# Editing a minibinder against ribosomal protein uL24

The target is the bacterial large ribosomal subunit protein uL24.

Target sequence: MKIKKGDTVKVIAGKDRGKTGKVVKSLPREQRVVVEGVNIVTKHVKPKGPQEPGGLTKVENPIHVSNVMYYDEKTKKGTRIGYRFEDGKKVRYKKSDGSTIK

Starting binder: SSEEIHEAFIEVVRNGASTRLLKAVFDAMSEEDLENSVKLFVENVPSKDKFLEYFKVASKEHDDDQLDEIAELAAKKFGKGAQIEAWEILIAD

In silico complex, binder last:
């Protein structure tokens, strides 16, 4: 999966379309990512003792990577990304302008 | 248990089992087990040729950072050529 933890992405489909956020977790087998501030749902947390009574909390659920693009913060546009060789190394690059992602 | 799944993974990889069996073991892993398998994979794969055969399966289980770690470990074990060929697999997809 080309998208990874630490990337900023833009949501391009669904209820959160237009939002941007940092990827805080990747789930490559599911082709899904957890994005900060995106796909927020209410979760029931079971009590774990007198000091941890539990209750309802809000968490970011994973979203499928087909619903996001890599977000270029300089241009403020989403882009698809690819792999290529550069100086004998595999790098990610932005398909929008061919520039390398560091 | 995680210990049992990783022991099964080591056995499968070390013996050069089929890619079908490798995939079945990956499917039994949690996300945490999968992250922890990265080093075990390269440490136990018996040859460069088997590494590259298995990398086609393993490359679909990991993100970019994990794939870079696998390729770097392969370079240390089998030489830079193994890393380059693994990257050629990624680029060709």
């Amino acid at each position: 999966m080309k998208i990874k933890k630490g990337d900023t992405v833009k949501v391009i489909a669904g209820k959160d379309r237009g939002k941007t956020g940092k990827v805080v977790k990747s789930l490559p087998r599911e082709q899904r990512v957890v994005v900060e501030g995106v796909n927020i749902v209410t979760k029931h947390v079971k009590p774990k003792g007198p000091q941890e009574p539990g209750g309802l909390t809000k968490v970011e659920n994973p979203i499928h990577v087909s619903n996001v693009m890599y977000y270029d913060e300089k241009t403020k546009k989403g882009t698809r990304i690819g792999y290529r060789f550069e100086d004998g190394k595999k790098v990610r690059y932005k398909k929008s302008d061919g520039s390398t992602i560091k | 248990s995680s210990e049992e799944i990783h022991e099964a993974f080591i056995e499968v990889v070390r013996n050069g089992a089929s890619t079908r069996l490798l995939k079945a073991v990956f499917d039994a892993m949690s996300e945490e087990d999968l992250e922890n398998s990265v080093k075990l994979f390269v440490e136990n794969v018996p040859s460069k040729d088997k590494f590259l055969e298995y990398f086609k399966v393993a490359s679909k289980e990991h993100d970019d950072d994990q794939l870079d770690e696998i390729a770097e470990l392969a370079a240390k074990k089998f030489g830079k050529g193994a890393q380059i060929e693994a990257w050629e697999i990624l680029i060709a997809d």

Every structure here, and every verdict on whether an edit helps, hurts or preserves binding, is computed rather than measured.

1. We modify the binder through D63->E, and its predicted affinity falls. The binder's D63 sits in a loop, where it rests against the target's K4 and S26 and hydrogen-bonds to that serine. Glutamate keeps the charge and the hydrogen bond but loses the packing, so the extra methylene probably spoils a close fit. The starting design remains our incumbent.

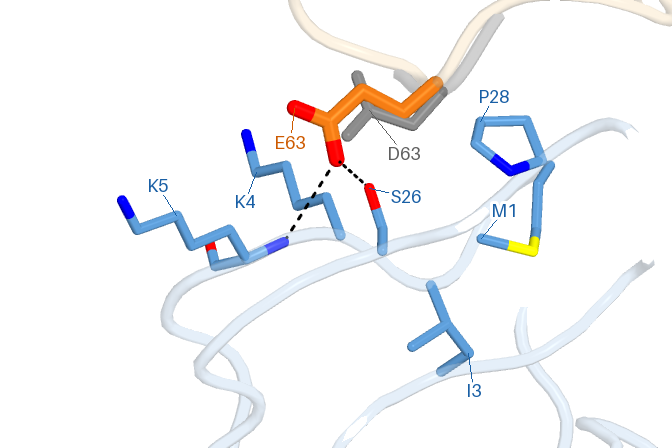
D63->E beside the target's K4, S26 and P28, with the old side chain gray, the new one orange and the target's residues blue. Only one of the repeated predictions is pictured each time, with dashes for its possible hydrogen bonds; some don't hold up in repeat predictions, and the text doesn't count them.

2. In the F26->D + E61->N mutant, the modelled interaction is strengthened. Position 26, in the binder's second helix, keeps its backbone hydrogen bond to the target's R29. Position 61, in the fourth helix, goes from leaning on R29 to merely grazing it and the target's P28. An acid near an arginine is plausible chemistry, but these contacts don't explain the gain, and we can't credit either edit alone. Both go into the new incumbent.

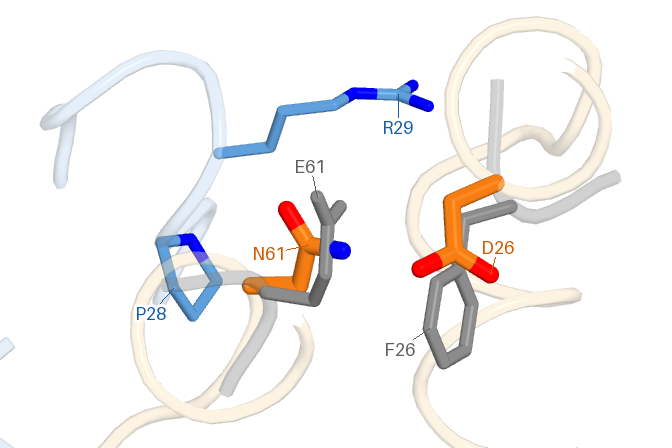
F26->D + E61->N with the target's P28 and R29.

3. Consider E31->D + D64->K, which is predicted to worsen binding greatly. No reliable pose emerges, so we reason from the incumbent. There E31, in the binder's third helix, pairs with the target's R29. D64, in the fifth helix, forms salt bridges with the target's K4, K90 and R92, hydrogen-bonds to its Y83, and meets its M1 backbone to backbone. A lysine among those positive charges should be repelled, though this pair alone can't settle the blame. We keep neither edit.

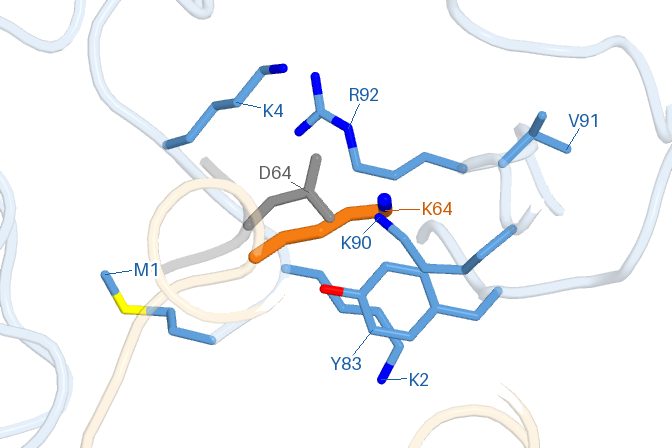
D64->K, overlaid on the incumbent's pose, among the target's M1, K4, Y83, K90 and R92.

4. For E31->D by itself, the computed call is no real difference. The shorter acid still lies against the target's L27, still pairs with its R29, and still sits near the like charge of its E30. Either acid seems to serve, which points to D64->K as the main trouble in the previous mutant. The incumbent keeps E31.

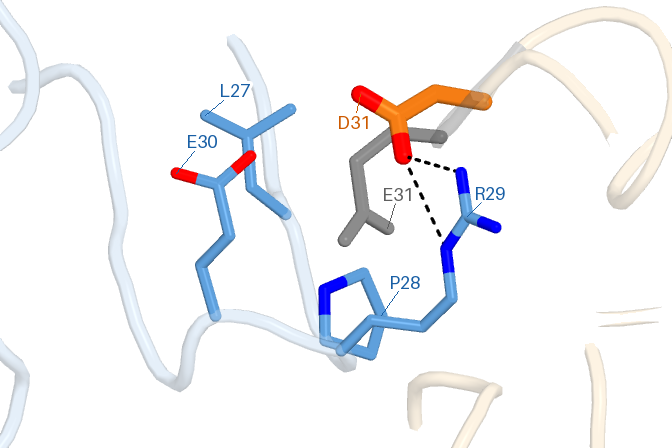
E31->D with the target's L27, P28, R29 and E30.

5. With M29->K + N61->Y, the prediction is a binder likely far looser than the incumbent. The binder's M29, in a loop, hydrogen-bonds through its backbone to the target's R29, and N61 brushes the same arginine. Lysine would bring a positive charge near it, and tyrosine a bulky ring. Either might interfere, but we have no trustworthy pose to inspect, and both are dropped.

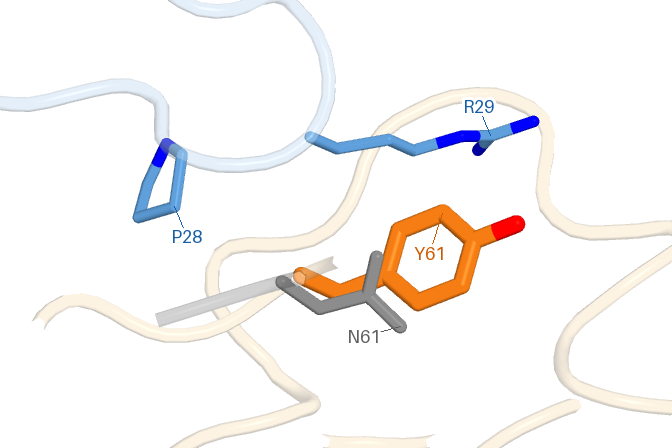
N61->Y near the target's P28 and R29.

6. We next alter the binder through W87->Y, and its predicted affinity holds steady. In the binder's sixth helix, W87 lies against the target's F85, K89 and K90. Tyrosine covers the same residues, and the binder's L90 now reaches the target's K90 too. A phenyl ring and the greasy stems of lysines apparently accept either aromatic partner. With no gain, W87 stays.

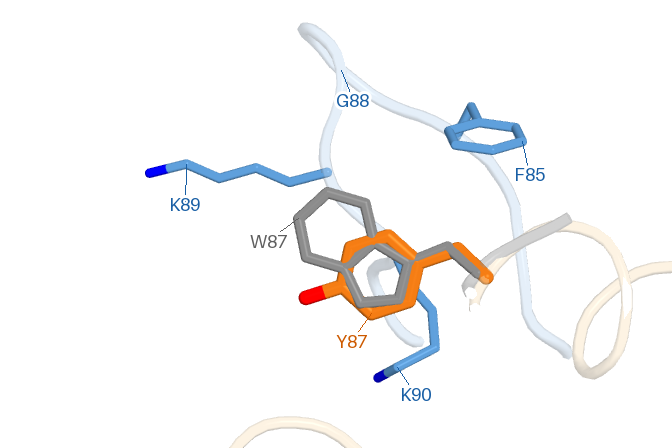
W87->Y against the target's F85, K89 and K90.

7. In the D64->F + W87->Q mutant, the modelled interaction is severely weakened, and no dependable pose is found. Phenylalanine cannot make the salt bridges of the binder's D64, while glutamine takes away the aromatic face that W87 presents to the target's F85. Both are reasonable suspects, and we can't separate them. The incumbent stands.

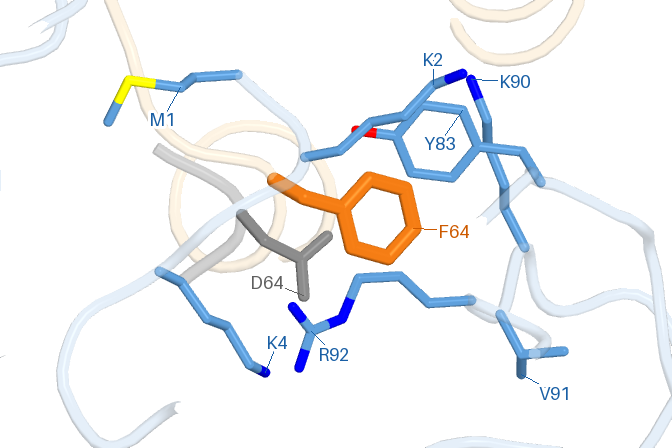
D64->F among the target's M1, K4, Y83, K90 and R92.

8. Consider N61->R + D68->Y, which is expected to make binding much worse. The binder's D68, in the fifth helix, forms a salt bridge with the target's K90, and tyrosine has no charge to offer there. Meanwhile, arginine at 61 would put a positive charge near the target's R29. With the pose uncertain, these remain inferences, and neither edit is kept.

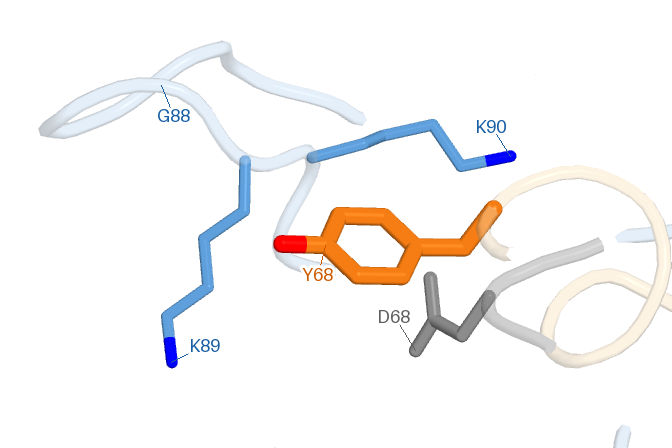
D68->Y near the target's G88, K89 and K90.

9. For D68->E + I91->L, the computed call is far worse. Both edits are conservative, yet the complex has no credible pose. Glutamate could in principle still pair with the target's K90. Leucine is as greasy as the binder's I91, which sits in the sixth helix against the target's Y83, R84 and F85. Reach or branching may matter, but the contacts can't tell us why the loss is so large. We discard both.

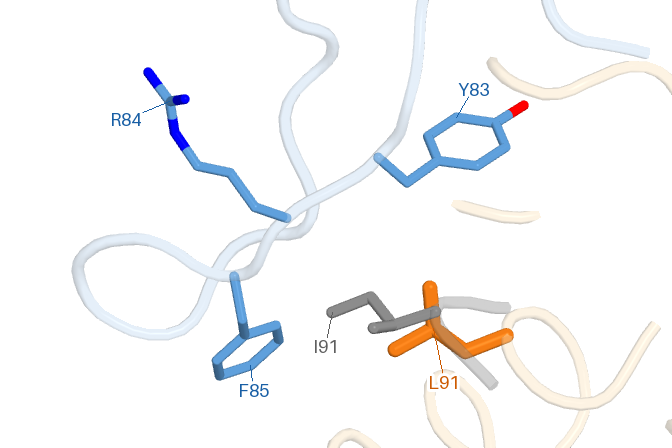
I91->L beside the target's Y83, R84 and F85.

10. With E31->D + L34->N, the prediction is a binder likely tighter than the incumbent. In the binder's third helix, L34 simply leans on the target's R29, whereas asparagine hydrogen-bonds to it. D31 keeps the salt bridge, now nestles against the target's L27, P28 and R29, and hydrogen-bonds to the backbone of its R29 and E30. The binder's D26 gains a salt bridge to R29, its E32 gains one to the target's K25, and its M29 trades a backbone hydrogen bond to R29 for packing. Since E31->D alone was neutral, L34->N probably matters, by itself or together with the shorter acid. This is our new incumbent.

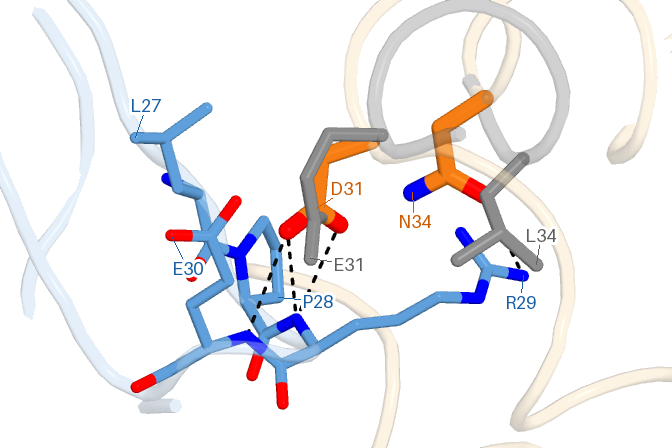
E31->D + L34->N with the target's L27, P28, R29 and E30.

11. We modify the binder through D63->M + E88->M, and its predicted affinity falls sharply, with no convincing pose. Methionine at 63 gives up the aspartate's hydrogen bond to the target's S26 and its negative charge near the target's K4. It is also longer, like the glutamate we saw there earlier. The binder's E88, in the sixth helix, only rests on the target's F85, so I suspect position 63, without proof. Neither edit survives.

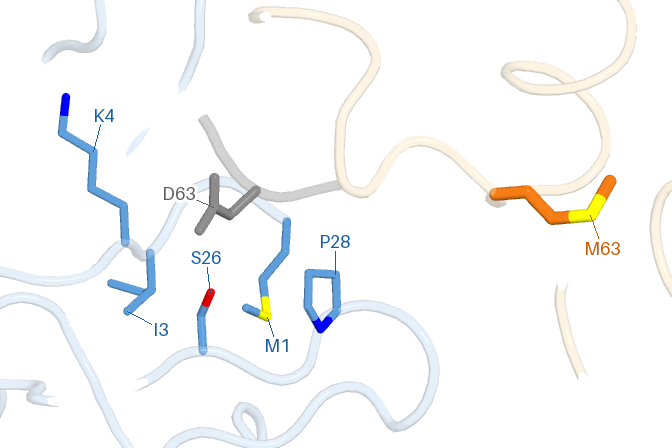
D63->M, overlaid on the incumbent's pose, near the target's K4, S26 and P28.

12. In the D31->N + N61->I mutant, the modelled interaction is greatly weakened, and the pose is unresolved. Asparagine keeps the size of the binder's D31 but removes the charge facing the target's R29. Isoleucine puts a branched hydrocarbon where N61 now lies against that arginine. Both make its surroundings less welcoming to a positive charge, which may explain the loss. The incumbent is unchanged.

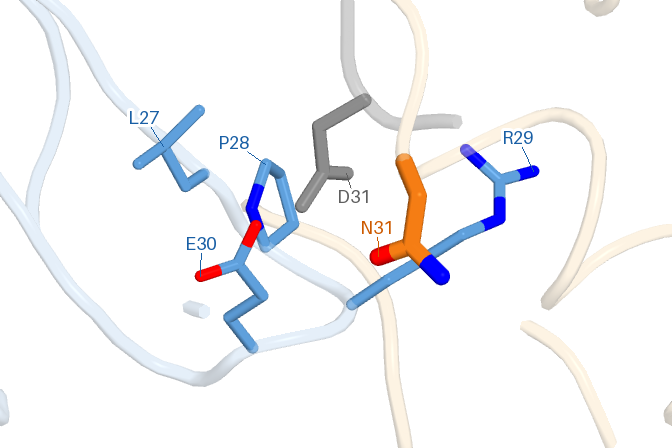
D31->N, overlaid on the incumbent's pose, with the target's L27, P28, R29 and E30.

13. Consider D26->E, which is predicted to worsen binding. The binder keeps this position's backbone hydrogen bond to the target's R29 but loses its salt bridge. D31 also loses its touch on the target's P28 and its hydrogen bond to the R29 backbone. The binder's M29 and S30 gain backbone hydrogen bonds to R29, apparently not enough to compensate. The longer acid seems to shift the whole arrangement, so D26 stays.

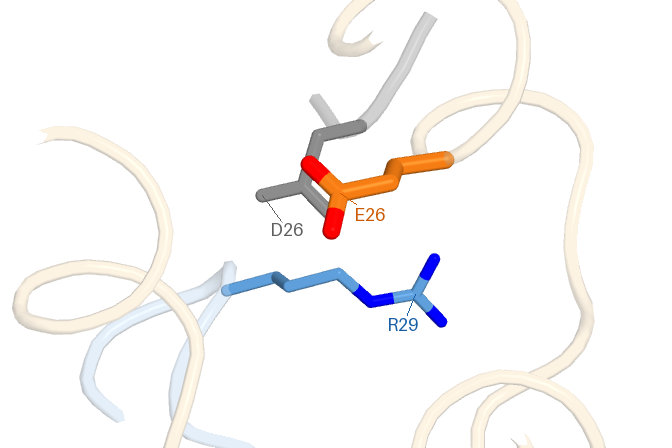
D26->E beside the target's R29.

14. For D31->P, the computed call is much worse. Proline has no charge and no backbone NH, and it only skims the target's R29 and E30, giving up the aspartate's salt bridge, hydrogen bonds and snug fit. The binder's E32 loses its pairing with the target's K25, and even D63, in another loop, stops packing against the target's S26. This single edit suggests that position 31 helps seat the binder as a whole. We keep D31.

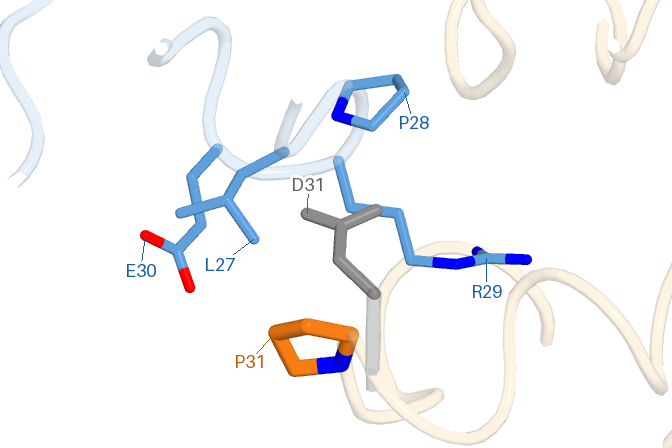
D31->P with the target's L27, P28, R29 and E30.

15. With E88->M + I91->M, the prediction is a binder likely looser than the incumbent. The binder's M88 has no lasting contact, where glutamate touched the target's F85. M91 still covers the target's Y83, R84 and F85 and also reaches its K90, while the binder's M29 and S30 gain backbone hydrogen bonds to R29. So added contacts don't guarantee a better prediction. The lost touch on F85 or methionine's flexibility could be the cost, and we take neither edit.

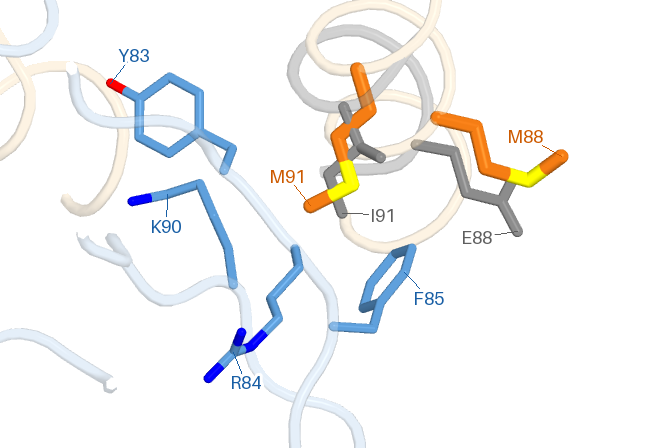
E88->M + I91->M with the target's Y83, R84, F85 and K90.

16. We alter the binder through A58->V, and its predicted affinity rises. Neither residue, in the binder's fourth helix, makes sustained contact with the target. Elsewhere, the binder's S30 gains a backbone hydrogen bond to the target's R29 and N34 packs against it, while D31 and E32 lose their salt bridges to the target's R29 and K25. Valine may adjust how the binder's helices sit together, but the contacts don't clearly explain the gain. V58 joins the incumbent.

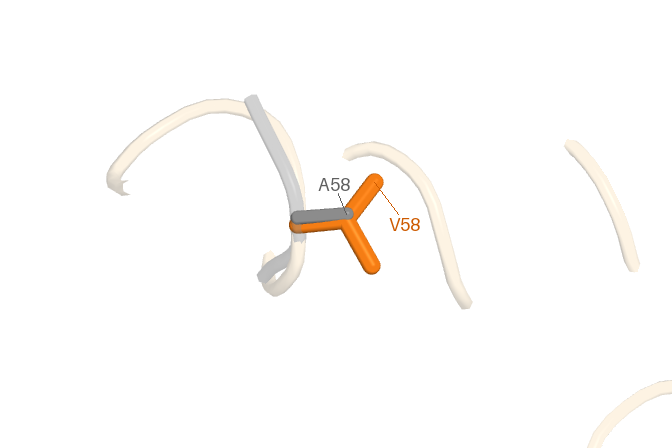
A58->V, with no target residue close enough to be drawn.

17. In the E88->K mutant, the modelled interaction is preserved. Lysine rests on the target's F85 just as glutamate does, despite the reversed charge. The contact probably uses the hydrocarbon stem they share, although methionine lost it when paired with I91->M. The incumbent keeps E88.

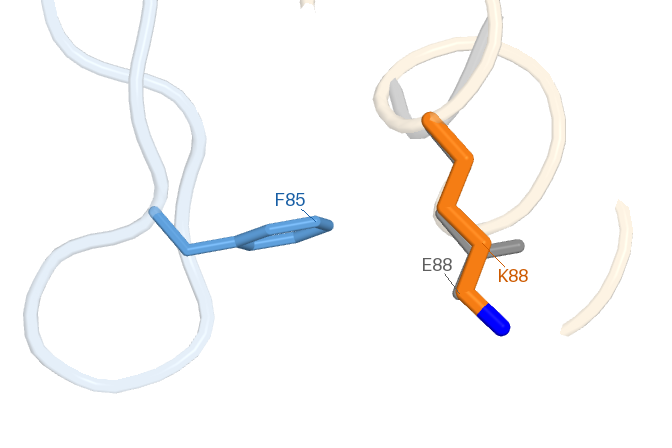
E88->K beside the target's F85.

The best design overall is therefore mutant 16, which carries F26->D + E31->D + L34->N + A58->V + E61->N. It is predicted to bind far better than the start, and its modelled interface is a confident one.

Final binder: SSEEIHEAFIEVVRNGASTRLLKAVDDAMSDEDNENSVKLFVENVPSKDKFLEYFKVVSKNHDDDQLDEIAELAAKKFGKGAQIEAWEILIAD

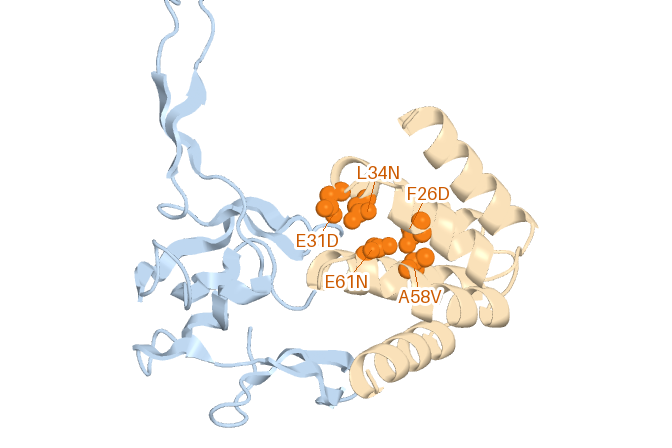
The whole final complex, with the target pale blue, the binder pale orange and the side chains that differ from the start as orange spheres.

So what does this target want? Around its R29, the predictions favor short polar side chains on the binder: aspartate at 26 and 31, and asparagine at 34 and 61, supported by M29 and the backbone of S30. D31 ends up contributing packing and hydrogen bonds to the target's backbone, without its salt bridge. Valine is preferred to alanine at 58, away from the interface. Avoid glutamate at 26 and proline at 31, and be wary of bulk or positive charge near the arginine, though those came only in paired edits.

At the target's basic patch, the predictions favor keeping the binder's aspartates. D64 sits among the target's K4, K90 and R92, with D65 facing K4 and D68 facing K90. Beside them, the binder's D63 hydrogen-bonds to the target's S26, and H62 meets the backbone of its M1. Avoid lengthening 63 or replacing the acid at 64.

Finally, over the target's Y83, R84 and F85, the predictions favor the binder's existing hydrophobic face: tryptophan or tyrosine at 87, leucine at 90 and isoleucine at 91. Position 88 accepts either glutamate or lysine. Both mutants that replaced I91 fared worse, each with a second edit, so the cautious choice is to leave that isoleucine in place.